Editing a nanobody against a peptidoglycan-binding protein

The starting design is a nanobody modelled against the strands of a peptidoglycan-binding protein from Gammaproteobacteria, which it meets with both its framework and its three CDR loops.

Target sequence, possibly one domain of the protein: MEGLIIDVPRGVTQIGALDVVTLNRGRRDGLLEGNVLAVIKTGETVRDRQTGEPLKIPDEAAGWLMVFRSYDRLSYGLVLKATRSLAVLDKVRNP

Starting nanobody: QVQLVESGGGLVQAGGSLRLSCAASGFTDDYDFVAWYRQAPGKEREWVAAIDDDDGKTRYADSVKGRFTISRDNAKNTVYLQMNSLKPEDTAVYYCNVVYIEDAESPYQYWGQGTQVTVSA

A model of the two together, with the target as the first chain:
């Protein structure tokens, strides 16, 4: 299962432990309350302006969250740990 | 081997109080996250409260805010759930959940066997 963070707390400069985020995956995607997910910063693909070649910046681990409420197509997660600032469009997946 | 043992459940009249305990043993890590969940017959498991290891920060489900308090006694390696102003809808089996995060490795998750709470009208 892979999904995205689609909402984070407003007015917070740094997302930390026990903050709530919204995910665009839910029960139809196999997410249940108590499930733990990895948060991943997806690396951008940029182009070398001299060669035109696409270059992929590597993905980086950013933290962990636990699903505490799951609806059909969306869920809410509690941040367990964040090693990077979490943001909308960060990827989530099974550990 | 990690073991979680819940206790403190029972039968109580509406408006009453109970204190649940989750005693943990076998942890070898310096980071713990603890949550309480509950499950009523025929319903899905529901998150109730959580406490983190670092600052002791707490968070509660809306349905229990102001009535339940989660706390930790690190000397006893035990987490408590103080439940006040109990309502019949709080009737459920209550489960302790521990998530153990070791550095950059995958987290480990442990569940207790549960303790029954029954609130009569």
């Amino acid at each position: 299962m892979e999904g995205l963070i689609i909402d984070v707390p407003r007015g917070v400069t740094q997302i930390g432990a026990l903050d709530v985020v919204t995910l665009n995956r839910g029960r139809r995607d196999g997410l249940l309350e108590g499930n733990v997910l990895a948060v991943i910063k997806t690396g951008e693909t940029v182009r070398d302006r001299q060669t035109g070649e696409p270059l992929k910046i590597p993905d980086e681990a950013a933290g962990w969250l636990m699903v505490f409420r799951s609806y059909d197509r969306l869920s809410y997660g509690l941040v367990l740990k964040a090693t990077r600032s979490l943001a909308v469009l960060d990827k989530v997946r099974n550990p | 081997q990690v073991q979680l043992v819940e206790s403190g459940g029972g039968l109580v009249q509406a408006g009453g109080s109970l204190r649940l305990s989750c005693a943990a043993s076998g942890f070898t890590d310096d980071y713990d996250f603890v949550a309480w969940y509950r499950q009523a017959p025929g319903k899905e498991r529901e998150w109730v409260a959580a406490i983190d290891d670092d600052d002791g920060k707490t968070r509660y489900a809306d349905s229990v805010k102001g009535r339940f308090t989660i706390s930790r006694d690190n000397a006893k390696n035990t987490v408590y759930l103080q439940m006040n102003s109990l309502k019949p809808e709080d009737t459920a089996v209550y489960y302790c959940n521990v998530v153990y995060i070791e550095d950059a490795e995958s987290p480990y998750q442990y569940w207790g066997q549960g303790t029954q709470v029954t609130v009569s009208a």

Numbering runs sequentially along each chain, not by an antibody scheme. All structures and changes in binding here come from computation, not measurement.

The nanobody's framework Tyr37 hydrogen-bonds to the target backbone at Gly34 and Val67, its Trp47 rests on target Phe68 and Leu78, and its Glu44 forms a salt bridge with target Arg27. CDR1 covers the target's Leu18, Met66 and Leu80, CDR2 lies along Ala17, Leu18 and Val20, and CDR3 reaches Val36, Trp64 and Lys81. Each trial edits the best nanobody so far, called the reference.

1. How is predicted binding affected by tyrosine 31 to threonine, aspartate 52 to tyrosine, lysine 57 to asparagine and valine 99 to glutamine? Very negatively. In the reference, Tyr31 has no steady contact, Asp52 and Lys57 meet target Ala17 and Leu18, and Val99 rests on target Leu80. The variant cannot be placed reliably. A polar glutamine may suit that leucine poorly, but any of the edits could be responsible.

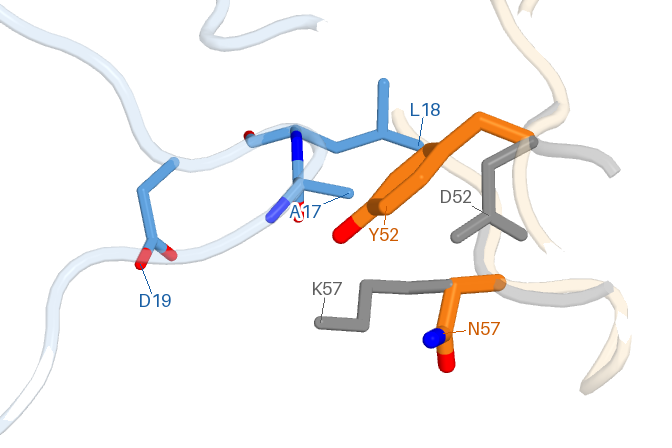
Aspartate 52 to tyrosine and lysine 57 to asparagine, overlaid on the reference pose near target Ala17, Leu18 and Asp19, with old side chains gray, new ones orange and target residues blue. Each close-up shows one of several predicted models, with close polar atoms joined by dashes; some don't hold up in repeat predictions, and the text doesn't count them.

2. If we change valine 99 to arginine and glutamate 105 to arginine, do we lose affinity? Yes, predicted affinity falls sharply. Val99 sits against target Leu80 and Glu105 only grazes target Trp64, while the variant has no dependable pose. Burying a charge against leucine is a plausible cost, though the edits are not separated.

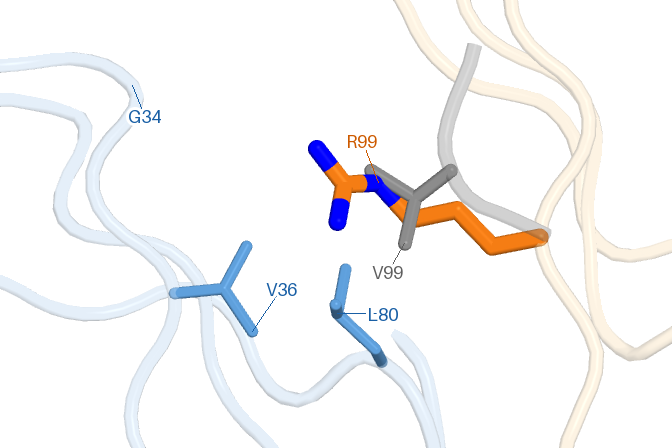
Valine 99 to arginine, with target Gly34, Val36 and Leu80.

3. Can aspartate 52 to phenylalanine with lysine 57 to tryptophan be regarded as beneficial? No, the pair is predicted to be highly detrimental. Both original residues touch target Leu18, and Lys57 hydrogen-bonds to the backbone of target Ala17. The variant's placement is uncertain. Two large rings may crowd this spot, however well aromatics generally pair with leucine.

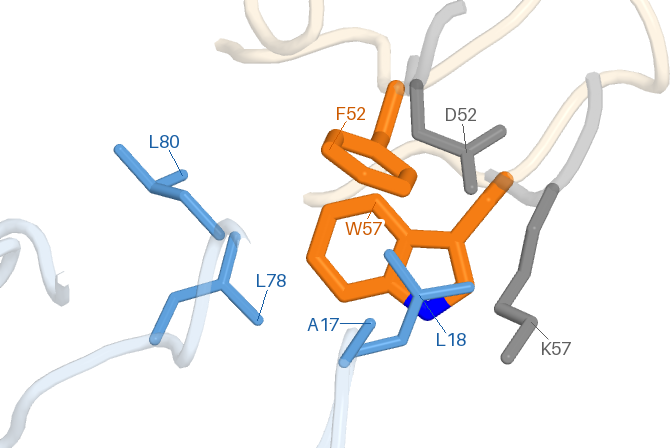
Aspartate 52 to phenylalanine and lysine 57 to tryptophan, with target Ala17, Leu18, Leu78 and Leu80.

4. Is the variant with tyrosine 31, alanine 50 and arginine 59 each changed to asparagine, plus serine 106 to glycine, worse at binding than the reference? Yes, it is predicted to be worse. Arg59 lies against target Val20, whereas the shorter Asn59 only brushes target Leu78. The other edited positions make little or no contact before or after. Nanobody Asp103 gains a salt bridge to target Lys81, but Trp47 loses target Leu78 and Asp52 loses target Ala17, so thinner packing may explain the decline.

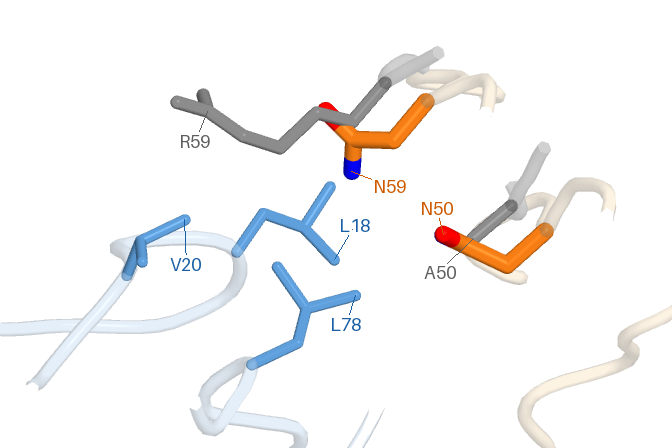
Arginine 59 to asparagine and alanine 50 to asparagine, with target Leu18, Val20 and Leu78.

5. Do tyrosine 31 to methionine, phenylalanine 33 to leucine, lysine 57 to phenylalanine and threonine 58 to valine leave binding intact? No, they severely impair predicted binding. In the reference, Phe33 covers target Leu18, Met66 and Leu80, and Lys57 bonds to target Ala17, while Tyr31 and Thr58 are peripheral. No trustworthy pose emerges to show which edit does the harm.

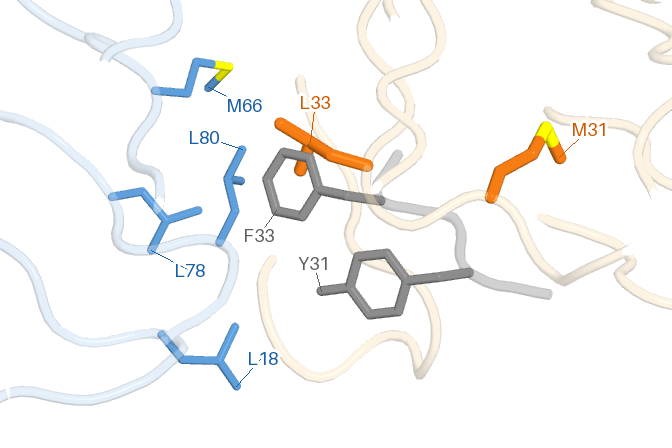
Phenylalanine 33 to leucine and tyrosine 31 to methionine, with target Leu18, Met66, Leu78 and Leu80.

6. How does threonine 58 to leucine affect predicted binding? Negatively. Either side chain makes only glancing contact with target Leu18, so the contacts do not explain the loss. Threonine's branched shape favors an extended backbone and may help support CDR2.

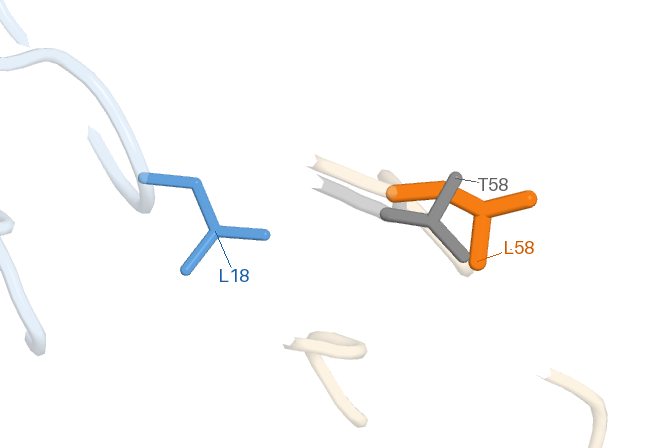
Threonine 58 to leucine, with target Leu18.

7. If we change arginine 59 to histidine, do we lose affinity? Yes, computed affinity drops steeply. Arg59 lays its long side chain against target Val20, and with histidine the model finds no convincing arrangement. This single edit suggests that arginine's reach, flexibility or charge matters here.

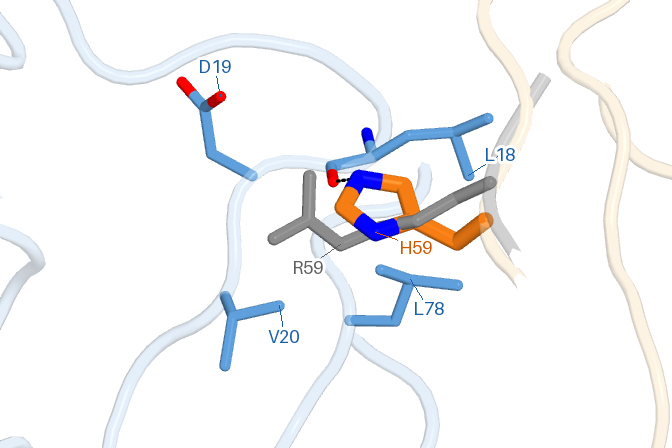
Arginine 59 to histidine, with target Leu18, Asp19, Val20 and Leu78.

8. Can lysine 57 to valine with arginine 59 to tryptophan be considered helpful? No, the expected effect is strongly detrimental. The reference uses these residues to engage target Ala17, Leu18 and Val20, and the variant cannot be positioned with confidence. Removing two flexible, positively charged side chains near target Asp19 may be costly, although neither forms a salt bridge with it.

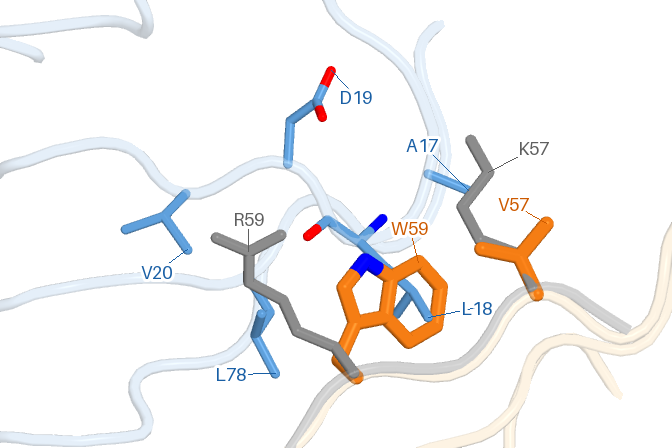
Arginine 59 to tryptophan and lysine 57 to valine, overlaid on the reference pose near target Ala17, Leu18, Asp19, Val20 and Leu78.

9. Is the aspartate 55 to serine variant a poorer binder than the reference? No, it is predicted to be better, and it becomes the reference. Neither residue holds a steady target contact, so any explanation is indirect. Serine may ease repulsion within CDR2's run of aspartates.

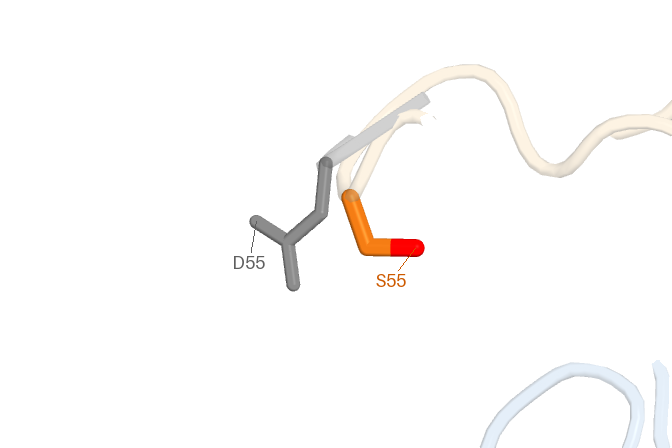
Aspartate 55 to serine, with no target residue close enough to draw.

10. Does serine 106 to tyrosine leave binding intact? Yes, predicted binding is essentially untouched. Serine skims target Trp64, and tyrosine does little more, skimming Trp64 and Pro95. Nanobody Ala104 gains a backbone hydrogen bond to Trp64 without evident benefit, and the edit is not kept.

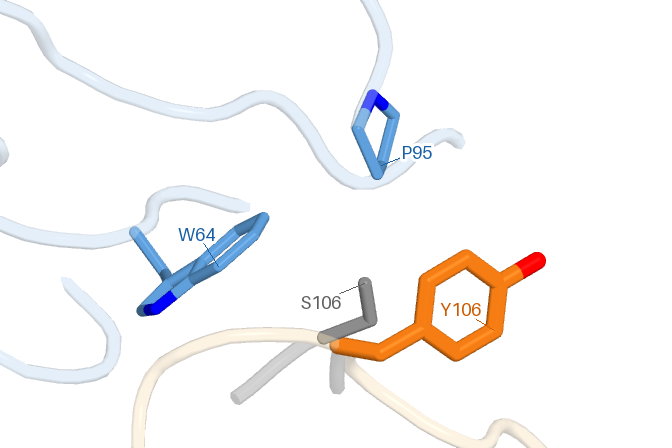
Serine 106 to tyrosine, with target Trp64 and Pro95.

11. How is predicted binding affected by proline 107 to alanine? It isn't, really. Proline touches target Val36 and Trp64, while alanine keeps only Trp64. Nanobody Gln109 picks up Val36, and Trp47 gains a backbone hydrogen bond to target Glu33, which may compensate. The reference stays as it is.

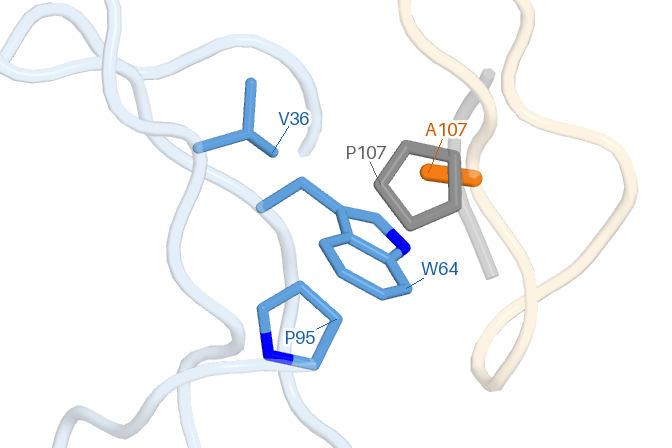
Proline 107 to alanine, with target Val36, Trp64 and Pro95.

12. If we change aspartate 52 to glycine and isoleucine 101 to alanine, do we lose affinity? Yes, modelled affinity falls. Gly52 gives up target Ala17 and scarcely reaches Leu18, while Ala101 loses isoleucine's contacts with target Trp64 and Lys81. New framework hydrogen bonds to target Glu33 apparently cannot repay the packing lost at the two sites.

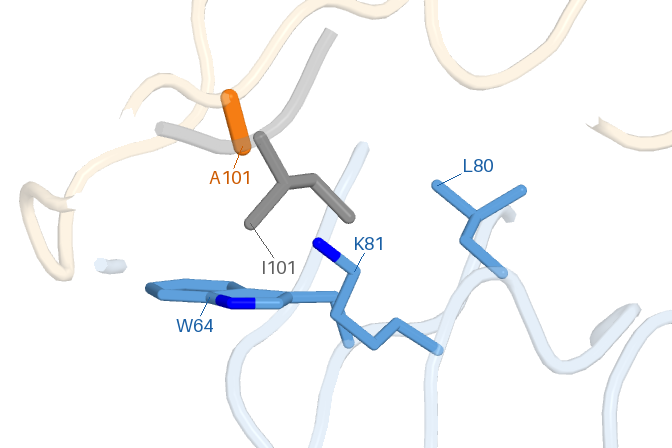
Isoleucine 101 to alanine, with target Trp64, Leu80 and Lys81.

13. Can tyrosine 31 to aspartate with phenylalanine 33 to valine be regarded as beneficial? Yes, the pair is predicted to be beneficial, and both edits carry forward. Position 31 still has no steady partner, and Val33 keeps only target Leu80, releasing Leu18 and Met66. Nanobody Arg59 now meets target Leu18, Val99 reaches Val36, and Ile101 trades Trp64 for Leu80. The smaller valine may let its neighbors settle closer, though the gain cannot be assigned to either edit.

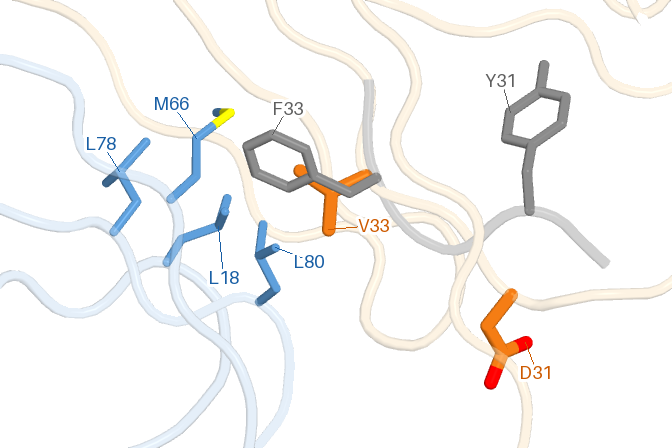
Phenylalanine 33 to valine and tyrosine 31 to aspartate, with target Leu18, Met66, Leu78 and Leu80.

14. Is the variant with glutamate 105 to tyrosine, serine 106 to glutamate, proline 107 to alanine and tyrosine 108 to histidine worse than the reference? No, its predicted binding is better, and it becomes the reference. Where Glu105 grazed target Trp64, Tyr105 rests on target Ala61. Ala107 retains Trp64, position 106 remains marginal, and position 108 still has no steady contact. Elsewhere, nanobody Asp31 forms a salt bridge with target Lys81, Ile101 regains Trp64, and Asp103 makes a backbone hydrogen bond to that tryptophan. Ala107 alone was neutral earlier, so the benefit probably involves the other edits, perhaps through a reseated CDR3.

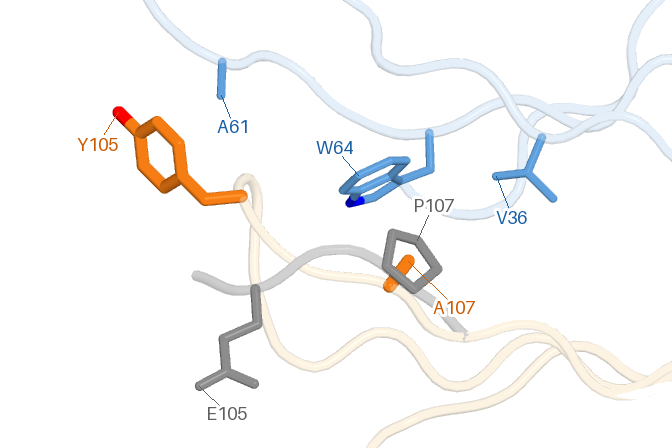
Proline 107 to alanine and glutamate 105 to tyrosine, with target Val36, Ala61 and Trp64.

15. Does glutamine 109 to histidine leave binding intact? No, predicted binding is badly impaired. Like glutamine, histidine bonds to the backbone of target Gly34 and touches Val36. However, nanobody Tyr37 switches its hydrogen bond from target Val67 to Gly34, and Glu44 loses packing against target Arg27. The stiffer ring may displace the framework, though these shifts hardly explain so large a loss.

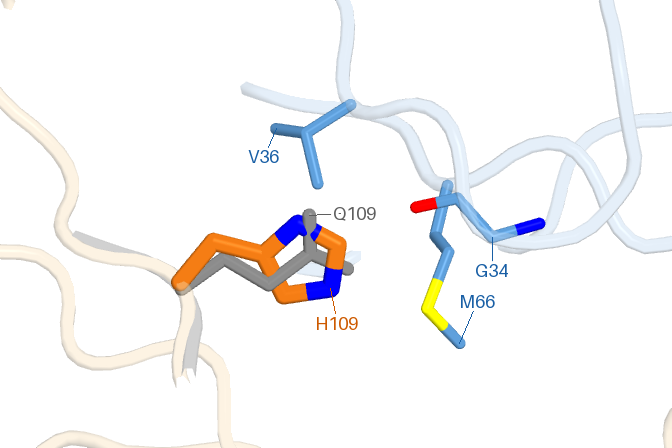
Glutamine 109 to histidine, with target Gly34, Val36 and Met66.

16. How do arginine 59 to isoleucine and isoleucine 101 to tyrosine affect predicted binding? Very negatively. Ile59 touches target Leu18 and Leu78 but lacks arginine's hydrogen bond to the Leu18 backbone and its contact with Val20. Tyr101 keeps target Trp64 and Lys81 but loses Leu80. Nanobody Asp31 also loses its salt bridge, and the framework shifts much as in trial 15. Either edit could be the cause.

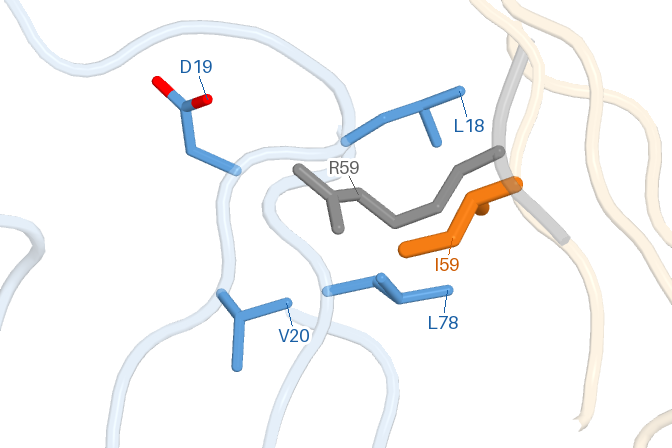
Arginine 59 to isoleucine, with target Leu18, Asp19, Val20 and Leu78.

The best design overall comes from trial 14 and includes the edits of trials 9 and 13. It is predicted to bind far better than the start, with a confidently modelled interface.

Final nanobody: QVQLVESGGGLVQAGGSLRLSCAASGFTDDDDVVAWYRQAPGKEREWVAAIDDDSGKTRYADSVKGRFTISRDNAKNTVYLQMNSLKPEDTAVYYCNVVYIEDAYEAHQYWGQGTQVTVSA

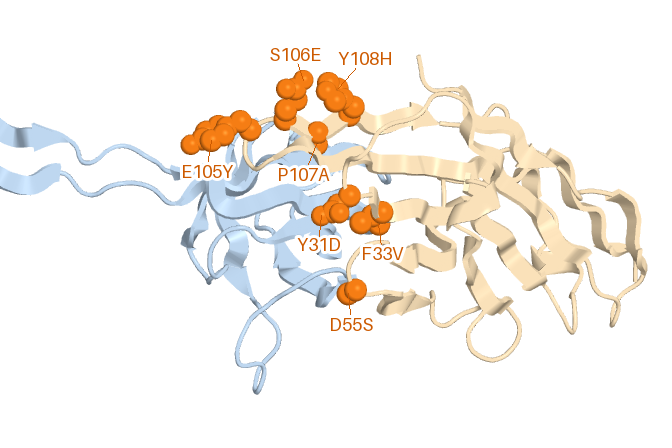
The final complex, with the target pale blue, the nanobody pale orange and side chains that differ from the start as orange spheres.

The predictions favor a binder that covers this target's hydrophobic strands with compact side chains: Val33 and Val99 on target Leu80, and Ile101 between target Trp64, Leu80 and Lys81. At the edges, they favor long side chains that can both pack and hydrogen-bond, with Arg59 at target Leu18 and Val20, and Gln109 at target Gly34 and Val36. The best model adds an acidic Asp31 facing target Lys81 and an aromatic Tyr105 on target Ala61, although neither is tested alone. Framework Tyr37, Glu44, Trp47 and Trp111 supply further contacts but are never edited.

The clearest things to avoid are histidine at nanobody position 59 or 109 and leucine at 58. Combined edits also argue, less directly, against large rings at 52 and 57, polar residues at 99, and shrinking or enlarging Ile101. Positions 106 and 107 tolerate the substitutions tried singly, and serine is preferred to aspartate at 55 even without touching the target.